Replacing interface residues in a nanobody against a HicB-like antitoxin

The starting design is a 120-residue nanobody modelled against a bacterial HicB-like antitoxin domain protein.

Target sequence: MNHTFSVLITKEKNWYVARCPELDVTSQGKTIEKAKENLKEAVELYIESFGLEDLPRPKSEPIWTTMEIKV

Starting nanobody: QVQLQESGGGLVQPGGSLRLSCAASGSIFGPIFMGWYRQAPGKQREQVATIFGNGRLTYADSVKGRFTISRDNAKNTVYLQMNSLKPEDTAVYYCNAGVTIRGGGAEQSWGQGTQVTVSS

Predicted structure:
């Protein structure tokens, strides 16, 4: 069974910081791919320890976007 | 290496209260989860209470309404307030945490345990 989690990645200096908003878990890596792998490891530790039954299941996948505001 | 420092155990009369603390060090972000397990002599270790990164809480049925888990994110510390203690709460209480470490990997760690004894 697959369970979908959101991944938000930002670059901070020499690191890519990956965040899973549903679990409020953060990790990092030197590449985008490594940051995602490390975040996956953290989510897997959560699941190994506590399972899937208490995880939120969104009705639809979230849509993330940006907008510009002149300031 | 993640290290957990536990404190707050001791001897208490039935109906009394204790507050356990567990501080995590060696993590670069807030913990994935932190919580408490306990083990009485001759019994299997059982989950008592856990707080997750997103603030969700779980409790064992036997402690619901009597124990409260909470967290101080600034200190990476979790607390277990134990009220209305009963002799069956007697056990070694272990802190457990899942954390991310420098380099981005994840580790699970256990404390050394603190004895809680509820006796007349």
């Amino acid at each position: 069974m697959n369970h979908t989690f959101s991944v938000l990645i930002t670059k901070e200096k020499n690191w890519y910081v990956a965040r899973c908003p549903e679990l409020d878990v953060t990790s990092q890596g030197k590449t985008i791919e490594k940051a995602k792998e490390n975040l996956k490891e953290a989510v897997e530790l959560y699941i190994e320890s506590f399972g899937l039954e208490d995880l939120p299941r969104p009705k639809s996948e979230p849509i993330w976007t940006t907008m510009e505001i002149k300031v | 290496q993640v290290q957990l420092q536990e404190s707050g155990g001791g001897l208490v009369q039935p109906g009394g209260s204790l507050r356990l603390s567990c501080a995590a060090s060696g993590s670069i972000f807030g913990p994935i989860f932190m919580g408490w397990y306990r083990q009485a002599p001759g019994k299997q270790r059982e989950q008592v209470a856990t707080i997750f990164g997103n603030g969700r809480l779980t409790y064992a049925d036997s402690v619901k309404g009597r124990f409260t888990i909470s967290r101080d994110n600034a200190k990476n510390t979790v607390y277990l307030q134990m009220n209305s203690l009963k002799p069956e709460d007697t056990a070694v209480y272990y802190c457990n945490a899942g954390v991310t470490i420098r380099g981005g990997g994840a580790e699970q760690s256990w404390g050394q345990g603190t004895q809680v004894t509820v006796s007349s």

Numbering is sequential along each chain, with no antibody scheme. The binder's F29 (CDR1) and T100 (CDR3) lie against a target strand around T26 and S27. Its I32 and F33 (CDR1), F52 (CDR2) and A106 (CDR3) cover a helical face running from target E41 to F50, while its N54 and R56 (CDR2) reach the target's loops. All structures and binding changes here are computed rather than measured. Each variant makes its replacements in the running best nanobody and is compared with it.

1. I32Y replaces a CDR1 isoleucine that rests against target V25, A42 and Y46. Put simply, the variant is predicted to bind less tightly. It cannot be placed reliably on the target, so it is only an inference that the ring is too large for this hydrophobic spot.

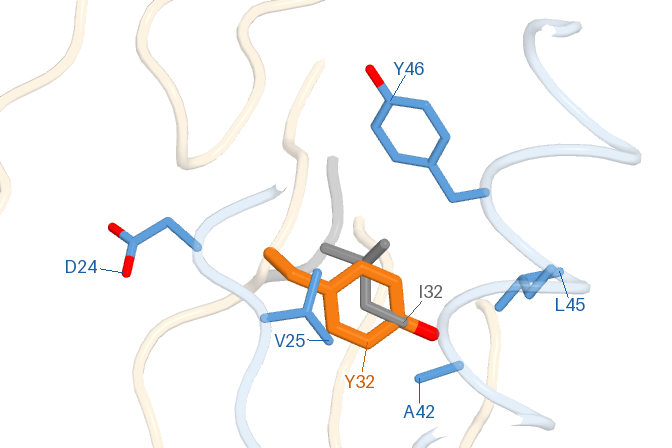
I32Y near target V25, A42 and Y46, with the old side chain gray, the new one orange and target residues blue. The close-ups each come from a single predicted structure, whose polar contacts are dashed; the text goes by what most predictions agree on, which may be fewer bonds.

2. F52N swaps a CDR2 ring lying against target Y46 and F50 for a small amide. The predicted change in binding is next to none, and the starting design stays. The new geometry is uncertain, but the result suggests that a ring is dispensable here.

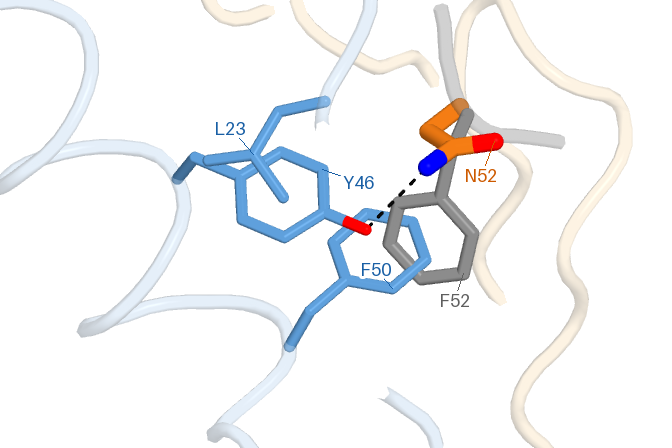
F52N beside target L23, Y46 and F50.

3. A106R puts a long, positive side chain where a CDR3 methyl group meets target E41 and A42. The predicted call is reduced binding. No dependable arrangement emerges; despite the nearby glutamate, arginine may be hard to fit so close to the helix.

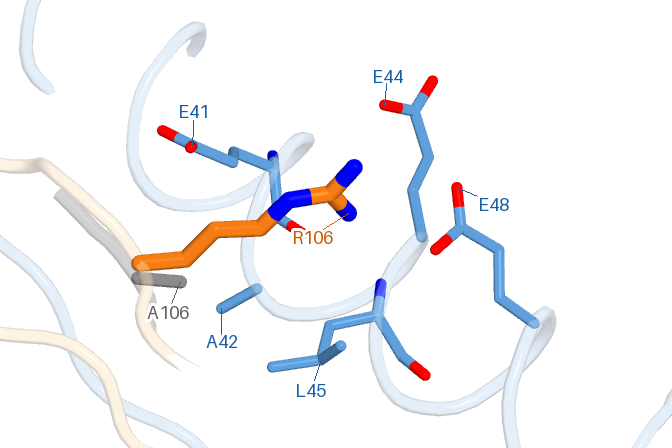
A106R laid onto the earlier design's pose, with target E41, A42, E44, L45 and E48.

4. I32W+G103I+G104H enlarges the residue touching target V25, A42 and Y46, plus two CDR3 glycines whose backbones hydrogen-bond to target N38 and S27, respectively. The computed effect on binding is unfavorable. The new contacts are unresolved, and although crowding is plausible, no single replacement can be blamed.

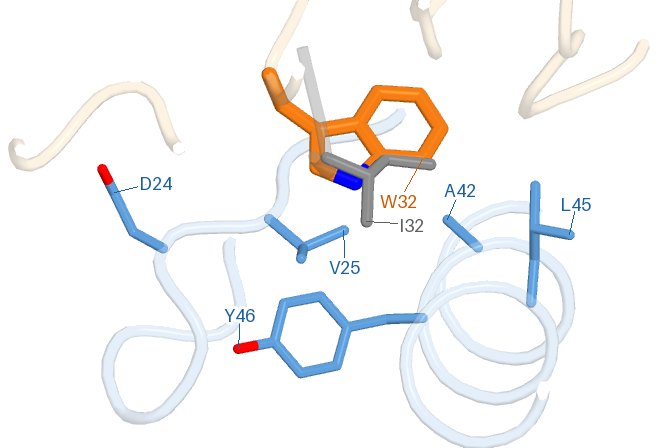
I32W among target V25, A42, L45 and Y46.

5. T100N changes a CDR3 threonine that hydrogen-bonds to the backbone of target T26 and leans on S27. The modelled binder holds about as tightly as before, so threonine stays. Asparagine keeps the backbone bond and adds a hydrogen bond to target S27. Contacts shift elsewhere, with binder N54 losing its bonds to target E22 and L23, so gains and losses may cancel.

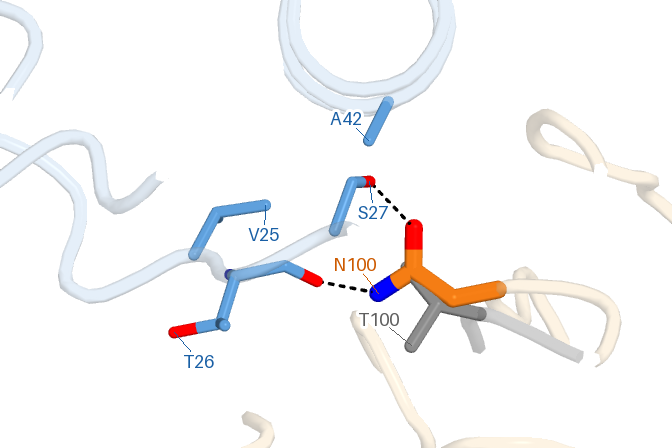
T100N alongside target V25, T26 and S27.

6. F29G+F33V+T50N alters three binder contacts: F29 with target V17 and T26 through Q28, F33 with target L45, S49 and F50, and T50 with target F50. The predicted change in binding is a decrease. No trustworthy structure results. Removing two rings probably costs nonpolar packing, though the three effects cannot be separated.

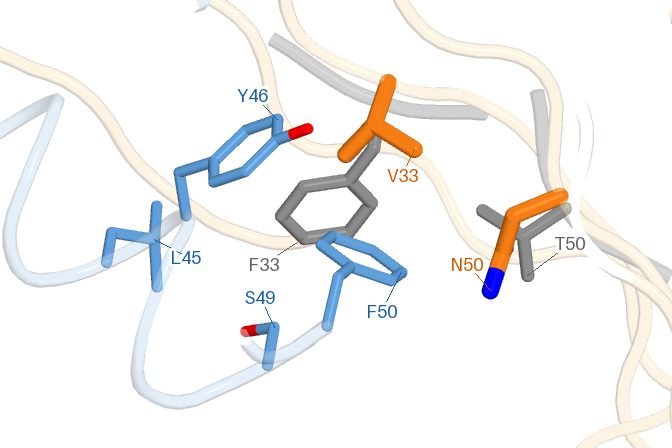
F33V and T50N facing target L45, Y46, S49 and F50.

7. T58V trades a hydroxyl for a methyl on a CDR2 residue that only grazes target D54. The prediction is enhanced binding, making this the running best. Valine now meets target F50, as does binder Q47, while binder F33 loses that contact and binder N54 bonds to target Y46. A nonpolar group likely suits the target's phenyl ring better than the hydroxyl does.

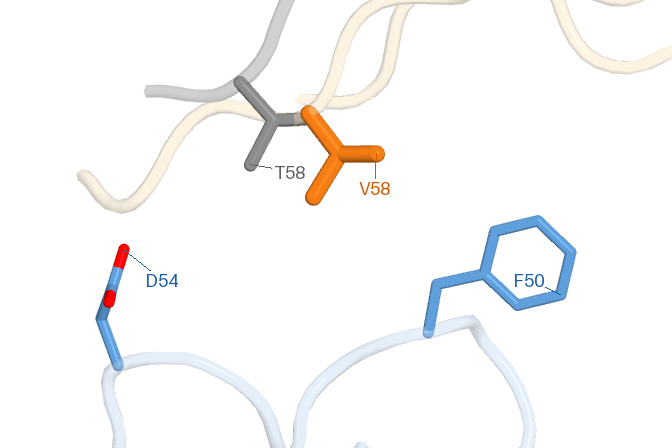
T58V with target F50 and D54.

8. A106V adds branching to the alanine that sits on target E41 and A42 and now also bonds to E41 through its backbone. The expected effect on binding is unfavorable. The variant's placement is unclear; a branch so near the backbone may fit awkwardly against the helix.

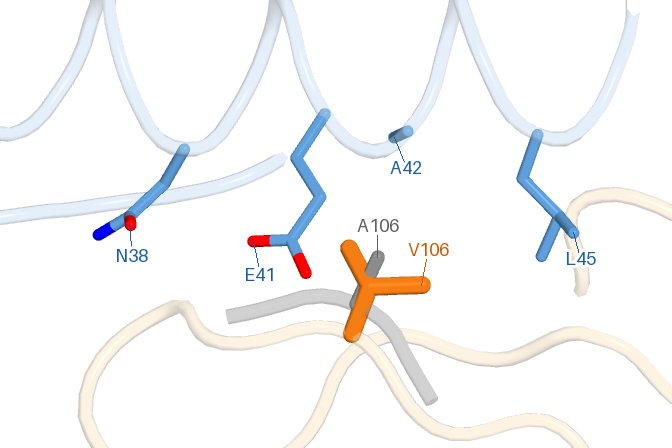
A106V near target N38, E41, A42 and L45.

9. I28P puts proline in CDR1, where isoleucine touches target Q28. In short, the binder is predicted to hold less tightly. With no reliable structure to inspect, lost packing and a distorted loop both remain possible reasons.

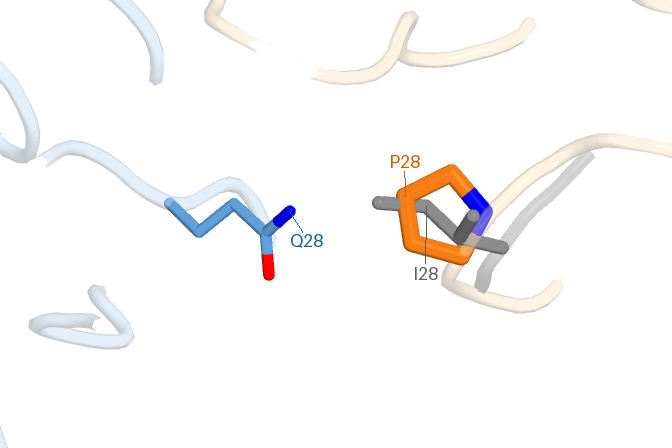
I28P next to target Q28.

10. T100I+G104L+G105S changes three CDR3 residues. The threonine bonds to the backbone of target T26 and touches S27, the first glycine's backbone bonds to target S27, and the second skims target N38 and E41. The computed change in binding is a large decrease. New contacts cannot be assigned, so the missing hydroxyl and a crowded loop are only suspects.

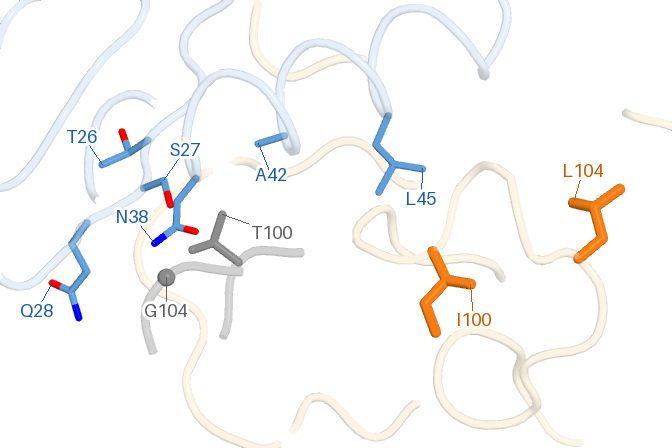
T100I and G104L laid onto the earlier design's pose, with target T26, S27, Q28 and N38.

11. F33I replaces the CDR1 ring lying on target L45 and S49. The predicted call is sharply reduced binding. No convincing bound arrangement appears, but a shorter, branched side chain presumably cannot cover the helix as a flat ring does.

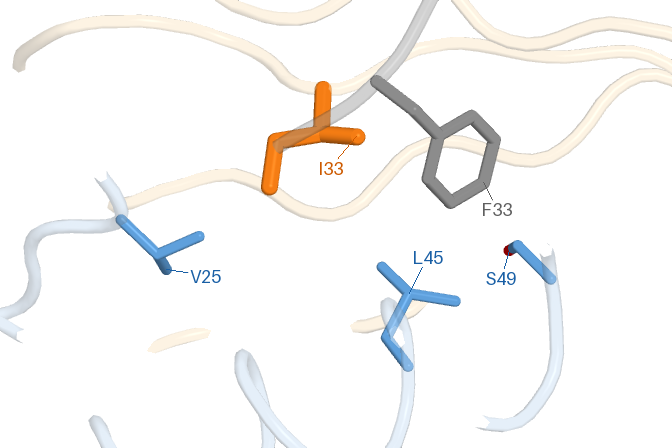
F33I with target V25, L45 and S49.

12. A106P introduces a ring at the alanine that contacts target E41 and A42 and bonds to E41 through its backbone. The modelled effect on binding is strongly favorable, and A106P joins T58V in the running best. Proline gives up the hydrogen bond, keeps both packing contacts and reaches target L45. Among other shifts, binder F33 regains target F50. Since valine and arginine fare poorly here, the likely benefit is proline's compact shape and backbone restraint rather than bulk.

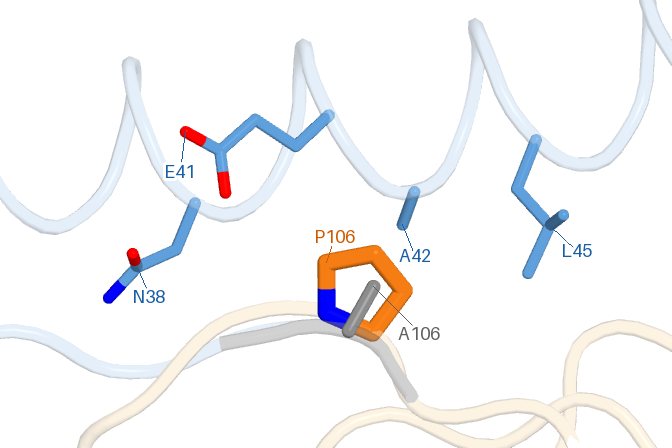
A106P against target N38, E41, A42 and L45.

13. G30S+F52I+P106A changes a CDR1 glycine that brushes target T26, the ring on target Y46 and F50, and the proline on target E41, A42 and L45. Put simply, predicted binding is much weaker. Serine finds no stable partner, isoleucine keeps both aromatic neighbors, and alanine recovers its backbone bond but loses target L45. Given variant 12, removing proline is the likeliest cause, though the other replacements may contribute.

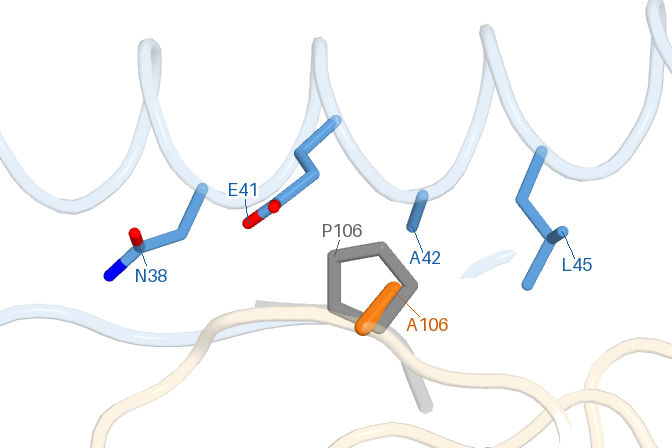
P106A beside target N38, E41, A42 and L45.

14. F33Y adds a hydroxyl to the ring covering target L45, S49 and F50. The predicted change in binding is negligible, so the running best stands. Tyrosine keeps that packing and bonds to target S49, while binder Q108 leaves target L45. The ring appears to matter more than the hydroxyl.

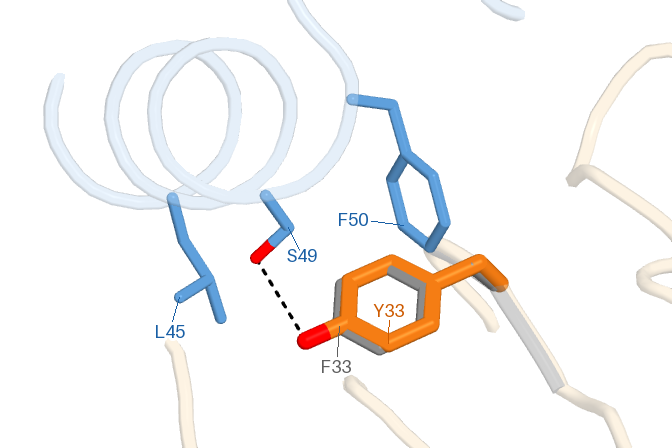
F33Y facing target L45, S49 and F50.

15. F33Y+F52L+G53S changes the ring on target L45, S49 and F50, the ring on target Y46 and F50, and a CDR2 glycine in faint contact with target L23 and D24. The prediction is enhanced binding, and all three enter the running best. Tyrosine and leucine keep their predecessors' partners, and serine bonds to the backbone of target L23. Binder N54 trades its bond to target E22 for one to Y46, and binder R56 bonds to the backbones of target F50 and G51. Some packing on target V25 and L45 is lost. The new polar contacts may explain the gain; F33Y alone is neutral, and neither other replacement is tested separately.

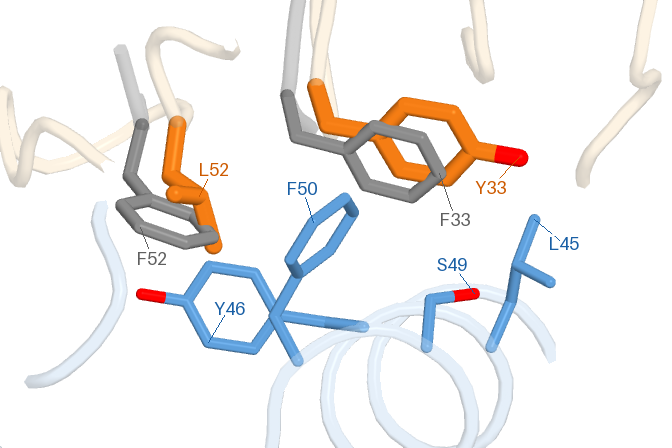
F33Y and F52L with target L45, Y46, S49 and F50.

16. G104V adds a branched side chain where CDR3 passes lightly over target S27, Q28 and N38. The computed effect on binding is strongly unfavorable. The resulting geometry is uncertain. The loop probably needs glycine's small size or backbone freedom, which also fits the variants carrying histidine or leucine here.

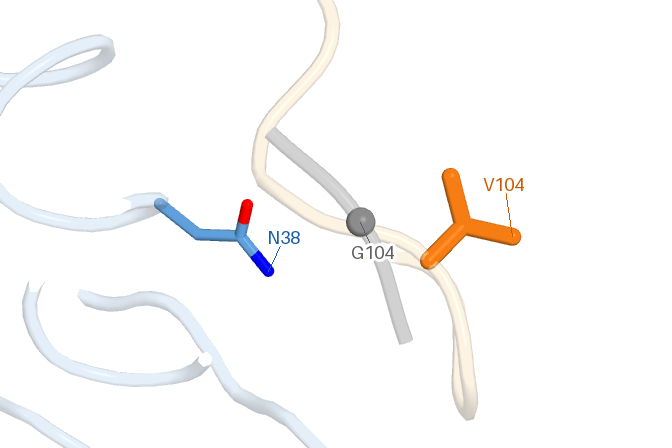
G104V near target N38.

17. R102S shortens a CDR3 arginine that scarcely reaches target Q28. The binder is expected to hold much as before, and the replacement is not kept. Serine's contact is equally marginal, suggesting that neither length nor charge matters much here.

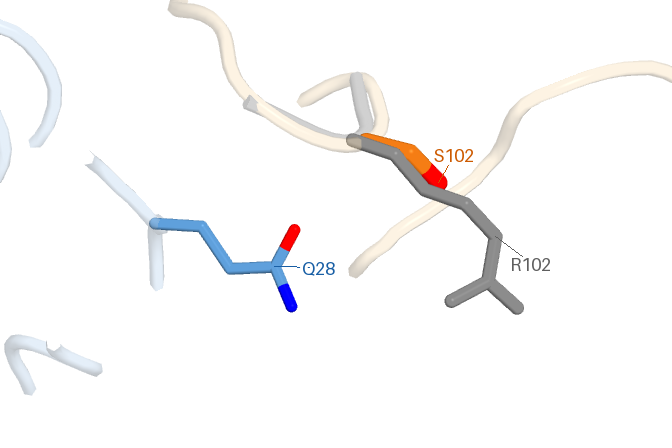
R102S beside target Q28.

18. G103S replaces a CDR3 glycine whose backbone now bonds to target Q28. The predicted change in binding is essentially none, so glycine stays. Serine only grazes target W15, but the backbones of binder R102 and G104 pick up bonds to target Q28 and S27, which may compensate.

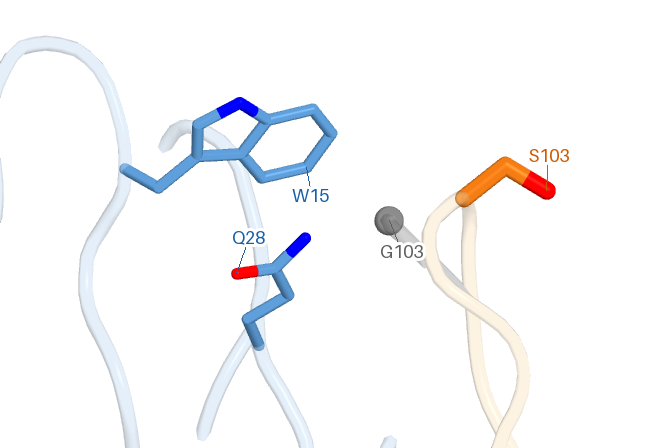
G103S with target W15 and Q28.

The overall best is variant 15, carrying F33Y+F52L+G53S+T58V+A106P. It is predicted to bind far better than the starting design, and its interface is modelled with confidence.

Final nanobody: QVQLQESGGGLVQPGGSLRLSCAASGSIFGPIYMGWYRQAPGKQREQVATILSNGRLVYADSVKGRFTISRDNAKNTVYLQMNSLKPEDTAVYYCNAGVTIRGGGPEQSWGQGTQVTVSS

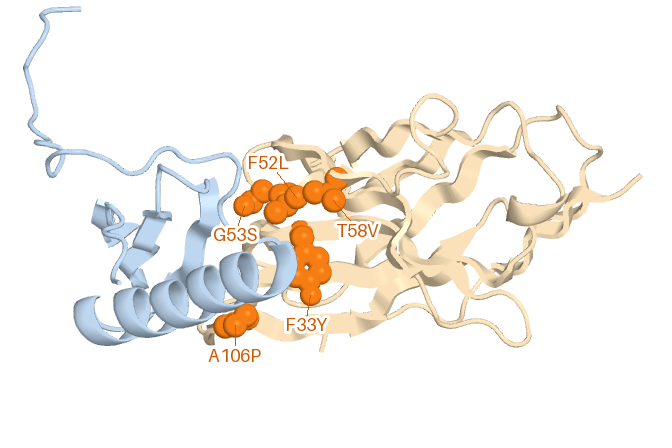
The whole final complex, with the target pale blue, the binder pale orange and side chains that differ from the start as orange spheres.

Against the target's helical face, the predictions favor closely fitted, largely nonpolar side chains: isoleucine at binder position 32, phenylalanine or tyrosine at 33, valine at 58 and, above all, proline at 106. Position 52 seems more tolerant, with leucine serving against target Y46 and F50. Along the target strand, the favored design keeps a ring at binder position 29 and a small hydrogen-bonding residue, threonine or asparagine, at 100. Binder S53, N54 and R56 supply polar contacts to the target's loops, including a salt bridge from R56 to target D54, though none is tested alone.

The predictions argue against large rings at binder position 32, isoleucine at 33, proline at 28, valine or arginine at 106, and bulky replacements for glycine at 104. Serine at 102 or 103 is tolerated but brings no predicted gain.